# Fitting a minibinder to the loops and strands of a ParB-like protein

A protein surface made of serines, a glycine, scattered charges and a few leucines poses a mixed chemical problem. A binder has to cover the leucines with nonpolar atoms, yet every polar group buried along the way loses its water and needs a new partner. The site considered here, on a ParB-like protein from Leptospira, was such a surface, and the binder was a helical miniprotein of 86 residues.

Target sequence, possibly a single domain of the protein: MSAKTKASTQPLRKIGNQTYLLSKMKLSPELLEVQHLMPISTVDYNNLLNSISKDGIKDAIRGYFDSNRIFNIFSGANRHRAGLESGKLDGPIEVYEGGTWNERVEFCLDENLARRHFTTGQKRALIEFKLKLNPVYSDREIASTLSVDHKTVGATRKRLESTGEIPQLRSRIGSDGKRRTKQENLLLNNNGLSIKKQISILKGELKTLYSQRKNLNSEIQAKEARLSILQKKA

Starting binder: MSPSQRRLIASLEQRLRNFANDRVENLEYMDEETLEENKRMFREALRRKVREVESPEEQARLERLRRAAFRQLRRRFREVQRRKAA

Here is the predicted structure of the unmutated complex.
Amino acid sequence: MSAKTKASTQPLRKIGNQTYLLSKMKLSPELLEVQHLMPISTVDYNNLLNSISKDGIKDAIRGYFDSNRIFNIFSGANRHRAGLESGKLDGPIEVYEGGTWNERVEFCLDENLARRHFTTGQKRALIEFKLKLNPVYSDREIASTLSVDHKTVGATRKRLESTGEIPQLRSRIGSDGKRRTKQENLLLNNNGLSIKKQISILKGELKTLYSQRKNLNSEIQAKEARLSILQKKA
Amino acid sequence: MSPSQRRLIASLEQRLRNFANDRVENLEYMDEETLEENKRMFREALRRKVREVESPEEQARLERLRRAAFRQLRRRFREVQRRKAA
Repeated sequence: MSAKTKASTQPLRKIGNQTYLLSKMKLSPELLEVQHLMPISTVDYNNLLNSISKDGIKDAIRGYFDSNRIFNIFSGANRHRAGLESGKLDGPIEVYEGGTWNERVEFCLDENLARRHFTTGQKRALIEFKLKLNPVYSDREIASTLSVDHKTVGATRKRLESTGEIPQLRSRIGSDGKRRTKQENLLLNNNGLSIKKQISILKGELKTLYSQRKNLNSEIQAKEARLSILQKKA
Repeated sequence: MSPSQRRLIASLEQRLRNFANDRVENLEYMDEETLEENKRMFREALRRKVREVESPEEQARLERLRRAAFRQLRRRFREVQRRKAA
């Protein structure tokens, strides 16, 4: 019983793949946090739409199922939209589970980074977002992910530290994932996030829970109505 | 008509064929509500692109094709539902 509660913190991992109805998919709360940073151009969207109209969705849409069997998209929002617009009823999905809020949001971001080219302005916004999400990672790690110079990341970090938007750290997690010193851990809370960021994360988690509660209440009402109908026929 | 208009019309015809002729397995997953939601979503998406077709005659033809595609999808859905009930 209590061990399953701790197991809910398992890392984000793929658990399977299948075909699923496009009409039963929506953008995840995690993707909604970052989608505005990565708009698709009209030209790129029209090319995608034409490709999908002809050949269907080839690259799987990635995400997770909620309690209502609605697939919540981490990656593939444009493929989902283009599939619907092209008259496809289904598409391939890859199903994930686990991960913290931060891990899932970063997965959404990184999946889209691998697929698109960004303007200089977009890269600056992405640097700020990644620093605010995980300030413990080194400038070089962030720079590698975004294909920018680590000195650009460092300049941005100093600015955000000087304004208090992220905490000042004496050590950071290297690209090997190991922490180099222990001292700065005492200045961090939950994964080194600022209080403002922790509030944002909790608000997102609460929004998801409220949506789940609303859906459960609707399902309960539907089942109660069906039960009443069947009891009258008995 | 212009080559871009020909490509647009051909693309819309392909989307209509896609919608009418989707795999029977998809129809087996659906209930009535899901089928009607799919029709509504596709009709709206199609309407937005049909407004880009310059020829009123081609617009009218595409609307006739849409109605036929929806009738075909509905017939296939009913057939699947009858098989599931047997």

All structures and changes in binding came from computation, and none was measured. In each round, a script edited the best design so far, called the reference, and the variant was compared with it.

On the target, a helix ending in Leu84, Glu85 and Ser86 ran into a loop of Gly87, Lys88 and Leu89, followed by Asp90 on a strand. The site also took in the helical residues Leu49 and Ser53, a strand from Thr19 to Leu21, and the loop residues Ser23 and Lys24.

## Helix 2 beside the target's Leu89

Round 1 made the edit Leu27Phe in the binder's second helix, and computed binding fell sharply. Leu27 had only grazed the target's Leu89, and with phenylalanine there the model could not place the binder reliably. The larger ring may have disturbed the binder's own packing, but so faint a contact did not explain the loss.

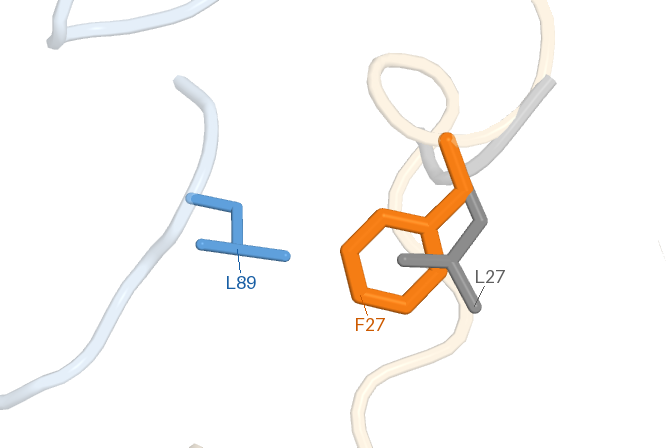
Leu27Phe laid onto the earlier design's pose near target Leu89, with the old side chain gray, the new one orange and the target's residues blue. In every panel, a dashed line is a polar contact in that particular model; the text follows the consensus of the predictions, so the two can differ.

In round 2, the neighboring edit Asn26Ala was predicted to bind far worse. Asn26 had rested against the target's Leu21, Leu89 and Asp90 and formed a hydrogen bond with Asp90. A methyl group cannot make that bond, which may be why this variant had no dependable binding mode.

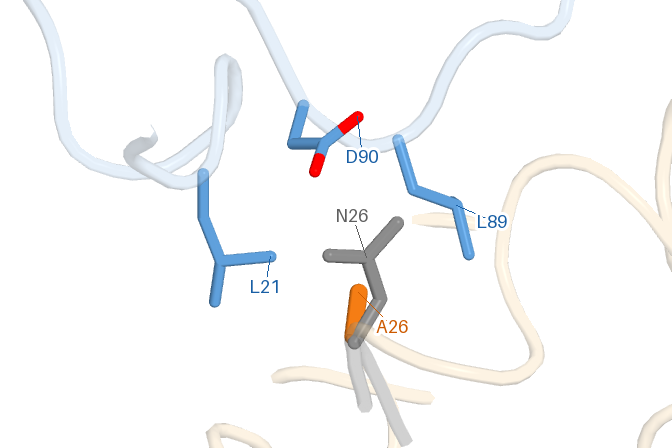
Asn26Ala laid onto the earlier design's pose, with target Leu21, Leu89 and Asp90.

## Helix 1 against the target's helices

Round 3 tried Arg15Ser, which underperformed badly in silico. The binder's Arg15 had lain against the target's Leu49 and Ser86, whereas the serine variant yielded no trustworthy complex. Arginine offers a long chain of carbons and a flat, charged tip, and serine probably could not fill the same role.

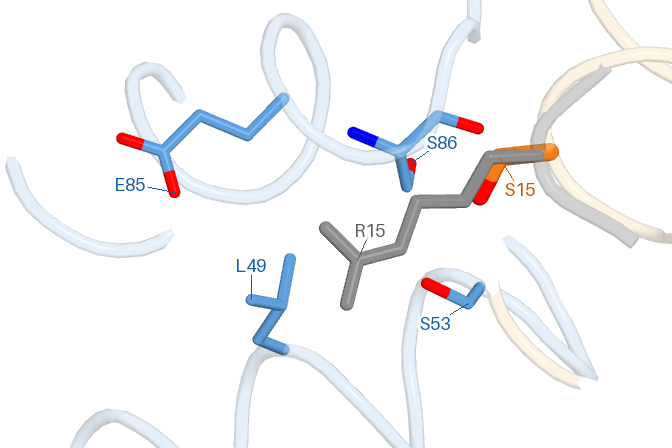
Arg15Ser overlaid on the earlier pose, near target Leu49, Ser53, Glu85 and Ser86.

## Along the target's Leu21 and Ser23

With Tyr29Met in round 4, computed binding went up by a large margin. Both the old and the new side chain, on helix 2, touched the target's Leu21, so the contacts alone did not account for the gain. Flexible, nonpolar methionine may have fitted around the branched leucine more closely than a rigid ring could. This variant became the reference.

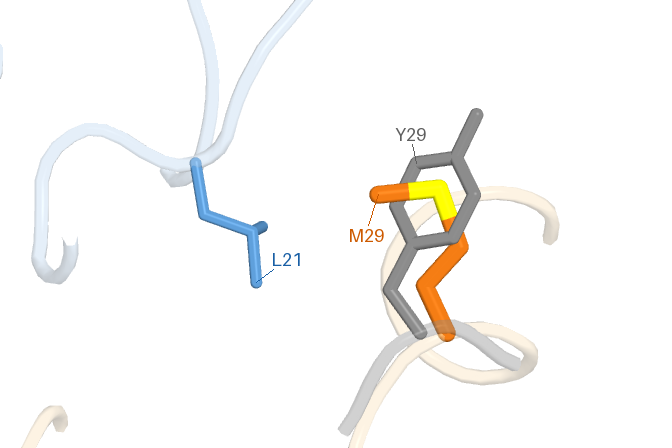
Tyr29Met beside target Leu21.

Round 5 brought Asn38Ser to helix 3 and left predicted binding essentially unchanged. Serine preserved the hydrogen bond to the target's Ser23 but gave up asparagine's contact with Leu89, suggesting that this bit of packing mattered little. The reference kept Asn38.

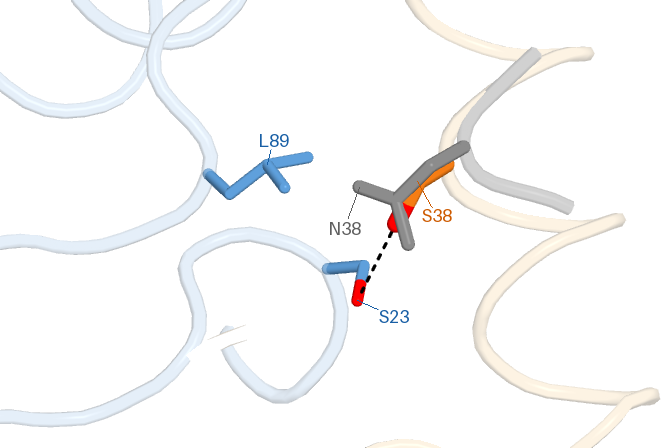
Asn38Ser with target Ser23 and Leu89.

## The binder loop facing the target's Gly87 to Asp90

Round 6 combined Asp22Tyr/Phe42Ser, and the model rated the variant much less likely to bind. Asp22, in the loop after helix 1, had touched the target's Leu89 and hydrogen-bonded to its backbone, while sitting near the like charge of Asp90. Phe42, on helix 3, had covered the target's Gly87. No reliable arrangement emerged for the variant, and this round alone could not apportion the blame.

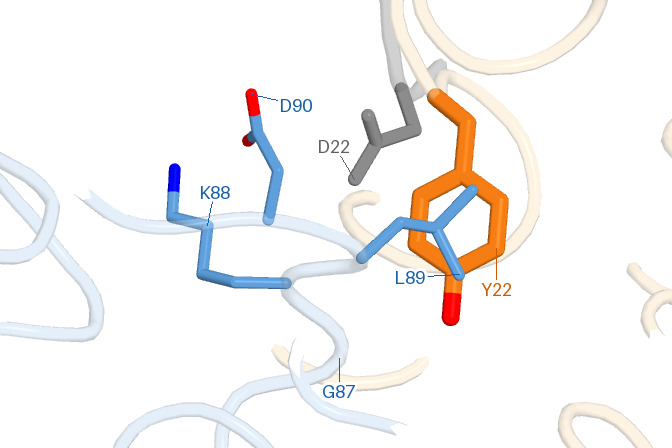
Asp22Tyr laid onto the earlier pose, facing target Gly87, Lys88, Leu89 and Asp90.

In round 7, Gln14Ala/Asp22Asn was computed to be strongly unfavorable. Asn22 removed the negative charge, retained the contacts with the target's Leu89 and added a hydrogen bond to the backbone of Gly87. However, Ala14 lost the light touch that glutamine had on the target's Ser53. Elsewhere, the binder's Asn18 came away from the target's Lys88, and its Asn26 from Leu21. Those losses may have outweighed the new bond, though either edit could have caused them.

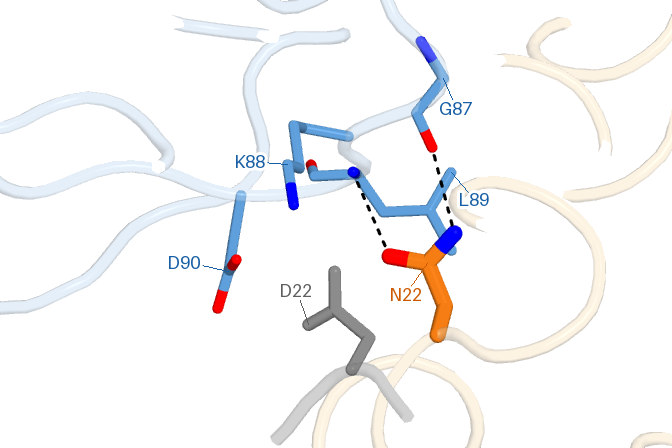
Asp22Asn opposite target Gly87, Lys88, Leu89 and Asp90.

Asp22Gly, in round 8, was predicted to bind worse. Glycine made no hydrogen bond to the target's Leu89 and scarcely reached that residue. Any relief from charge repulsion was apparently too small to pay for the missing contacts, or perhaps for a floppier loop.

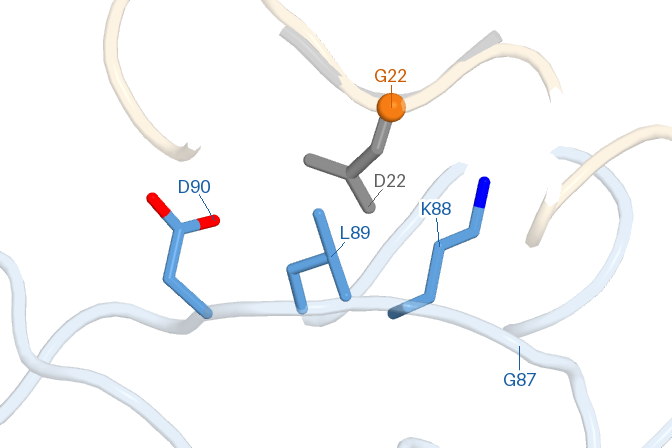
Asp22Gly with target Gly87, Lys88, Leu89 and Asp90.

Round 9 tested Asp22Tyr alone, and computed binding dropped steeply. In place of aspartate's hold on the target's Leu89, there was again no convincing pose, possibly because the ring was too bulky for this spot. Tyrosine was thus enough to produce a loss like that of round 6, and the effect of Phe42Ser remained unknown.

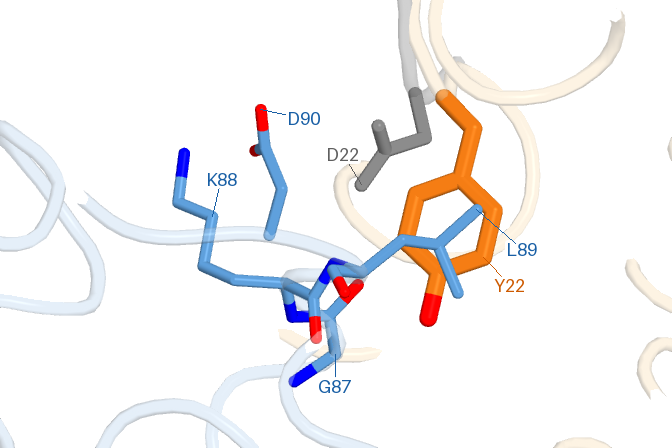
Asp22Tyr superimposed on the earlier pose, near target Gly87, Lys88, Leu89 and Asp90.

In round 10, Asp22Ala/Met41Leu outperformed the reference in silico. Ala22 gave up the backbone hydrogen bond but, unlike glycine, still packed against the target's Leu89, and it placed no charge beside Asp90. On helix 3, Met41 had contacted the target's Leu84, whereas Leu41 merely brushed Ser23. A small nonpolar group at position 22 was a plausible reason for the gain, but neither edit was tested alone. Both were carried forward with Met29.

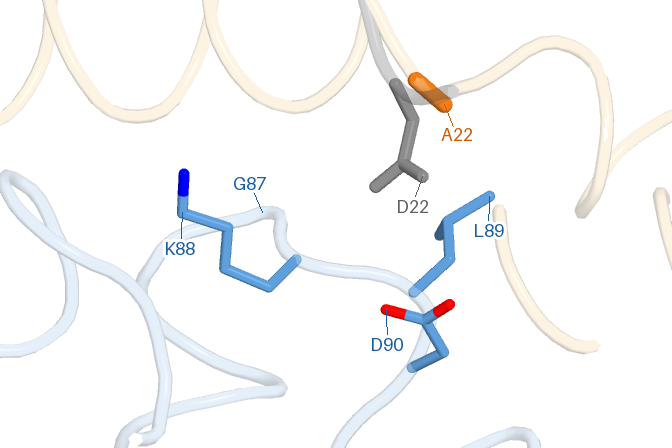
Asp22Ala next to target Gly87, Lys88, Leu89 and Asp90.

## Around the target's Asp90 and Leu21

Round 11 introduced Arg23Tyr/Asn26Arg, which made binding far less likely by the model. The binder's Arg23 had formed a salt bridge with the target's Asp90, and Asn26 had nestled against Leu21, Leu89 and Asp90. The variant could not be positioned with confidence. Tyrosine cannot form a salt bridge, and arginine may have been too large at position 26, so either edit could have done the damage.

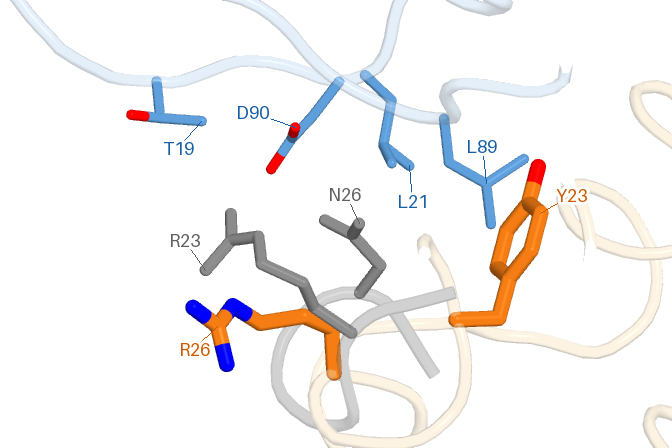
Arg23Tyr/Asn26Arg laid onto the earlier pose, with target Thr19, Leu21, Leu89 and Asp90.

Computed binding went far down with Thr34Trp in round 12. Thr34, on helix 3, had only skimmed the target's Leu21, Ser23 and Lys24. Tryptophan pressed against Leu21 and Lys24, but the binder's Met30 lost its own contact with Leu21. The big ring seemed to have gained its place at the expense of packing that was already useful.

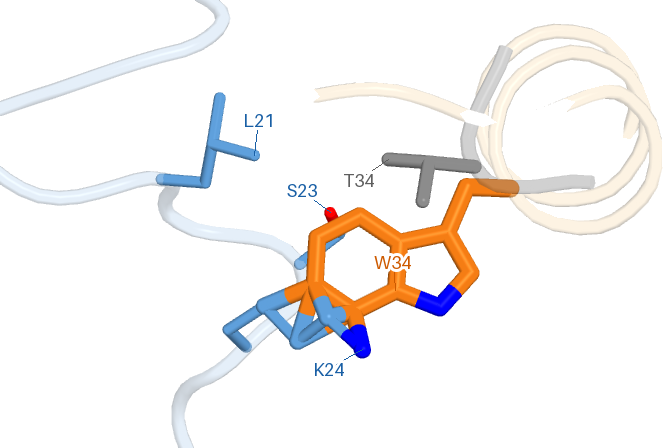
Thr34Trp beside target Leu21, Ser23 and Lys24.

## Helix 1 near the target's Leu49 and Ser86

Round 13 made the edit Arg15Met, which was predicted to bind much worse. Arginine's contacts with the target's Leu49 and Ser86 gave way to an uncertain pose. Since methionine is also long and flexible, a nonpolar stalk alone appeared to be insufficient here.

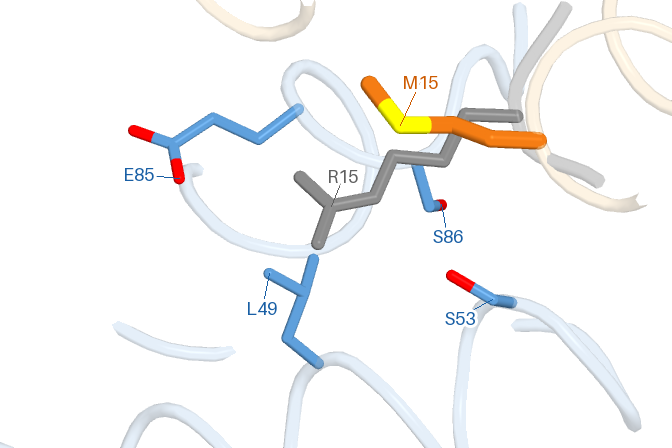
Arg15Met with target Leu49, Ser53, Glu85 and Ser86.

In round 14, Gln14Asn/Arg15Lys underperformed in silico by a wide margin. Gln14 had lightly touched the target's Ser53 while Arg15 met Leu49 and Ser86, and the shorter pair produced no credible complex. Lysine kept the positive charge, so the three replacements of Arg15 together suggested a need for arginine's reach or its guanidinium group. The accompanying edit at position 14 left that inference less certain.

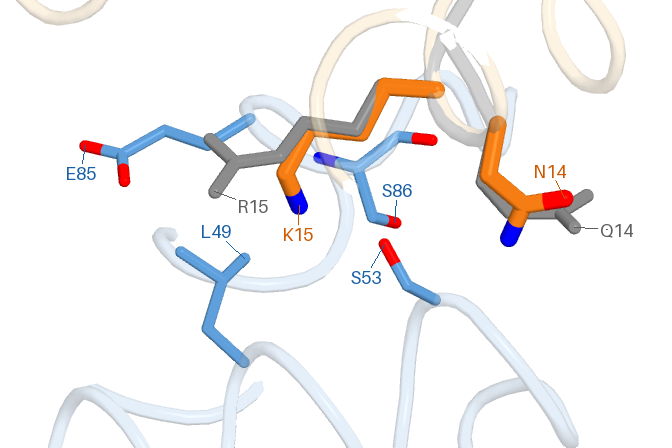
Gln14Asn/Arg15Lys overlaid on the earlier pose, near target Leu49, Ser53, Glu85 and Ser86.

## Helix 2 over the target's Leu89 and Asp90

Round 15 applied Asn26Ala to the current reference, and computed binding went up. Ala26 stayed against the target's Leu89 and Asp90 but no longer reached Leu21. Other binder residues adjusted: Asn18 gained a hydrogen bond to the target's Ser53, Arg23 settled against Asp90, and Met29 reached Thr19. In exchange, the binder's Arg15 left the target's Leu49, and its Arg48 lost a salt bridge with Glu85. The edit was kept.

The same edit had been strongly unfavorable in the round 2 prediction, before Met29, Ala22 and Leu41 were present. Back then Asn26 had a hydrogen bond to the target's Asp90, which it no longer made in the later reference. Removing the amide may therefore have cost less, while letting the binder seat itself a little differently.

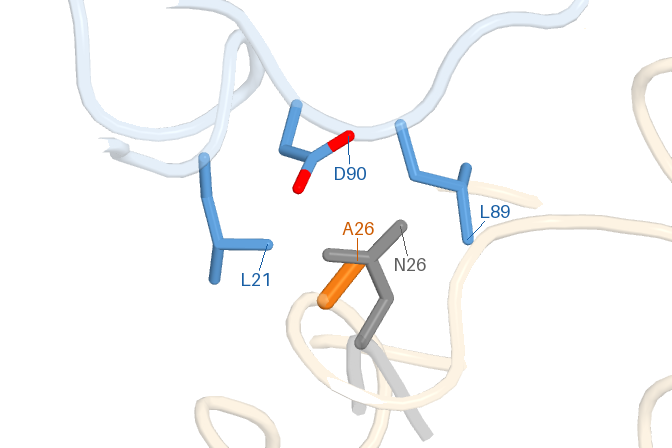
Asn26Ala with target Leu21, Leu89 and Asp90.

## The interface as a whole

The best design overall carried Asp22Ala/Asn26Ala/Tyr29Met/Met41Leu. It was predicted to bind far better than the start, with a confidently modelled interface.

Final binder: MSPSQRRLIASLEQRLRNFANARVEALEMMDEETLEENKRLFREALRRKVREVESPEEQARLERLRRAAFRQLRRRFREVQRRKAA

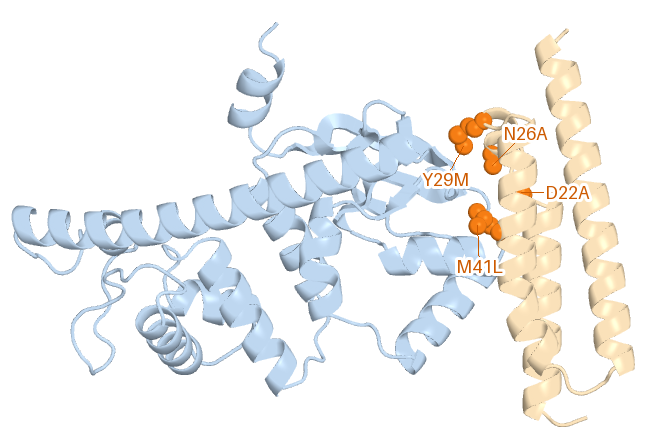
The whole final complex, with the target pale blue, the binder pale orange and the side chains that differ from the start as orange spheres.

The predictions favored a binder that surrounded the target's Leu89 and Leu21 with nonpolar side chains. The binder's Phe19, Ala22, Ala26, Met30 and Leu73 gathered around Leu89, while Met29 and Met30 covered Leu21, and Phe19 and Phe42 lay over Gly87. Methionine was strongly preferred to tyrosine at position 29. Alanine suited position 22, at least alongside Leu41, and suited position 26 only in the design that already held the other three edits.

Polar contacts framed this patch. The favored design kept Arg15 against the target's Ser86, Arg23 paired with Asp90, and Asn18, which was never edited, hydrogen-bonded to Ser53 and Ser86. At binder position 38, either asparagine or serine could partner the target's Ser23.

The predictions argued against replacing Arg15, against glycine at position 22, and against the aromatic rings tried at positions 22, 27 and 34. They also disfavored the pairs Gln14Ala/Asp22Asn and Arg23Tyr/Asn26Arg. Overall, they favored small nonpolar side chains close to the target's loop, flexible ones along its strand, and arginines left in place at the flanks.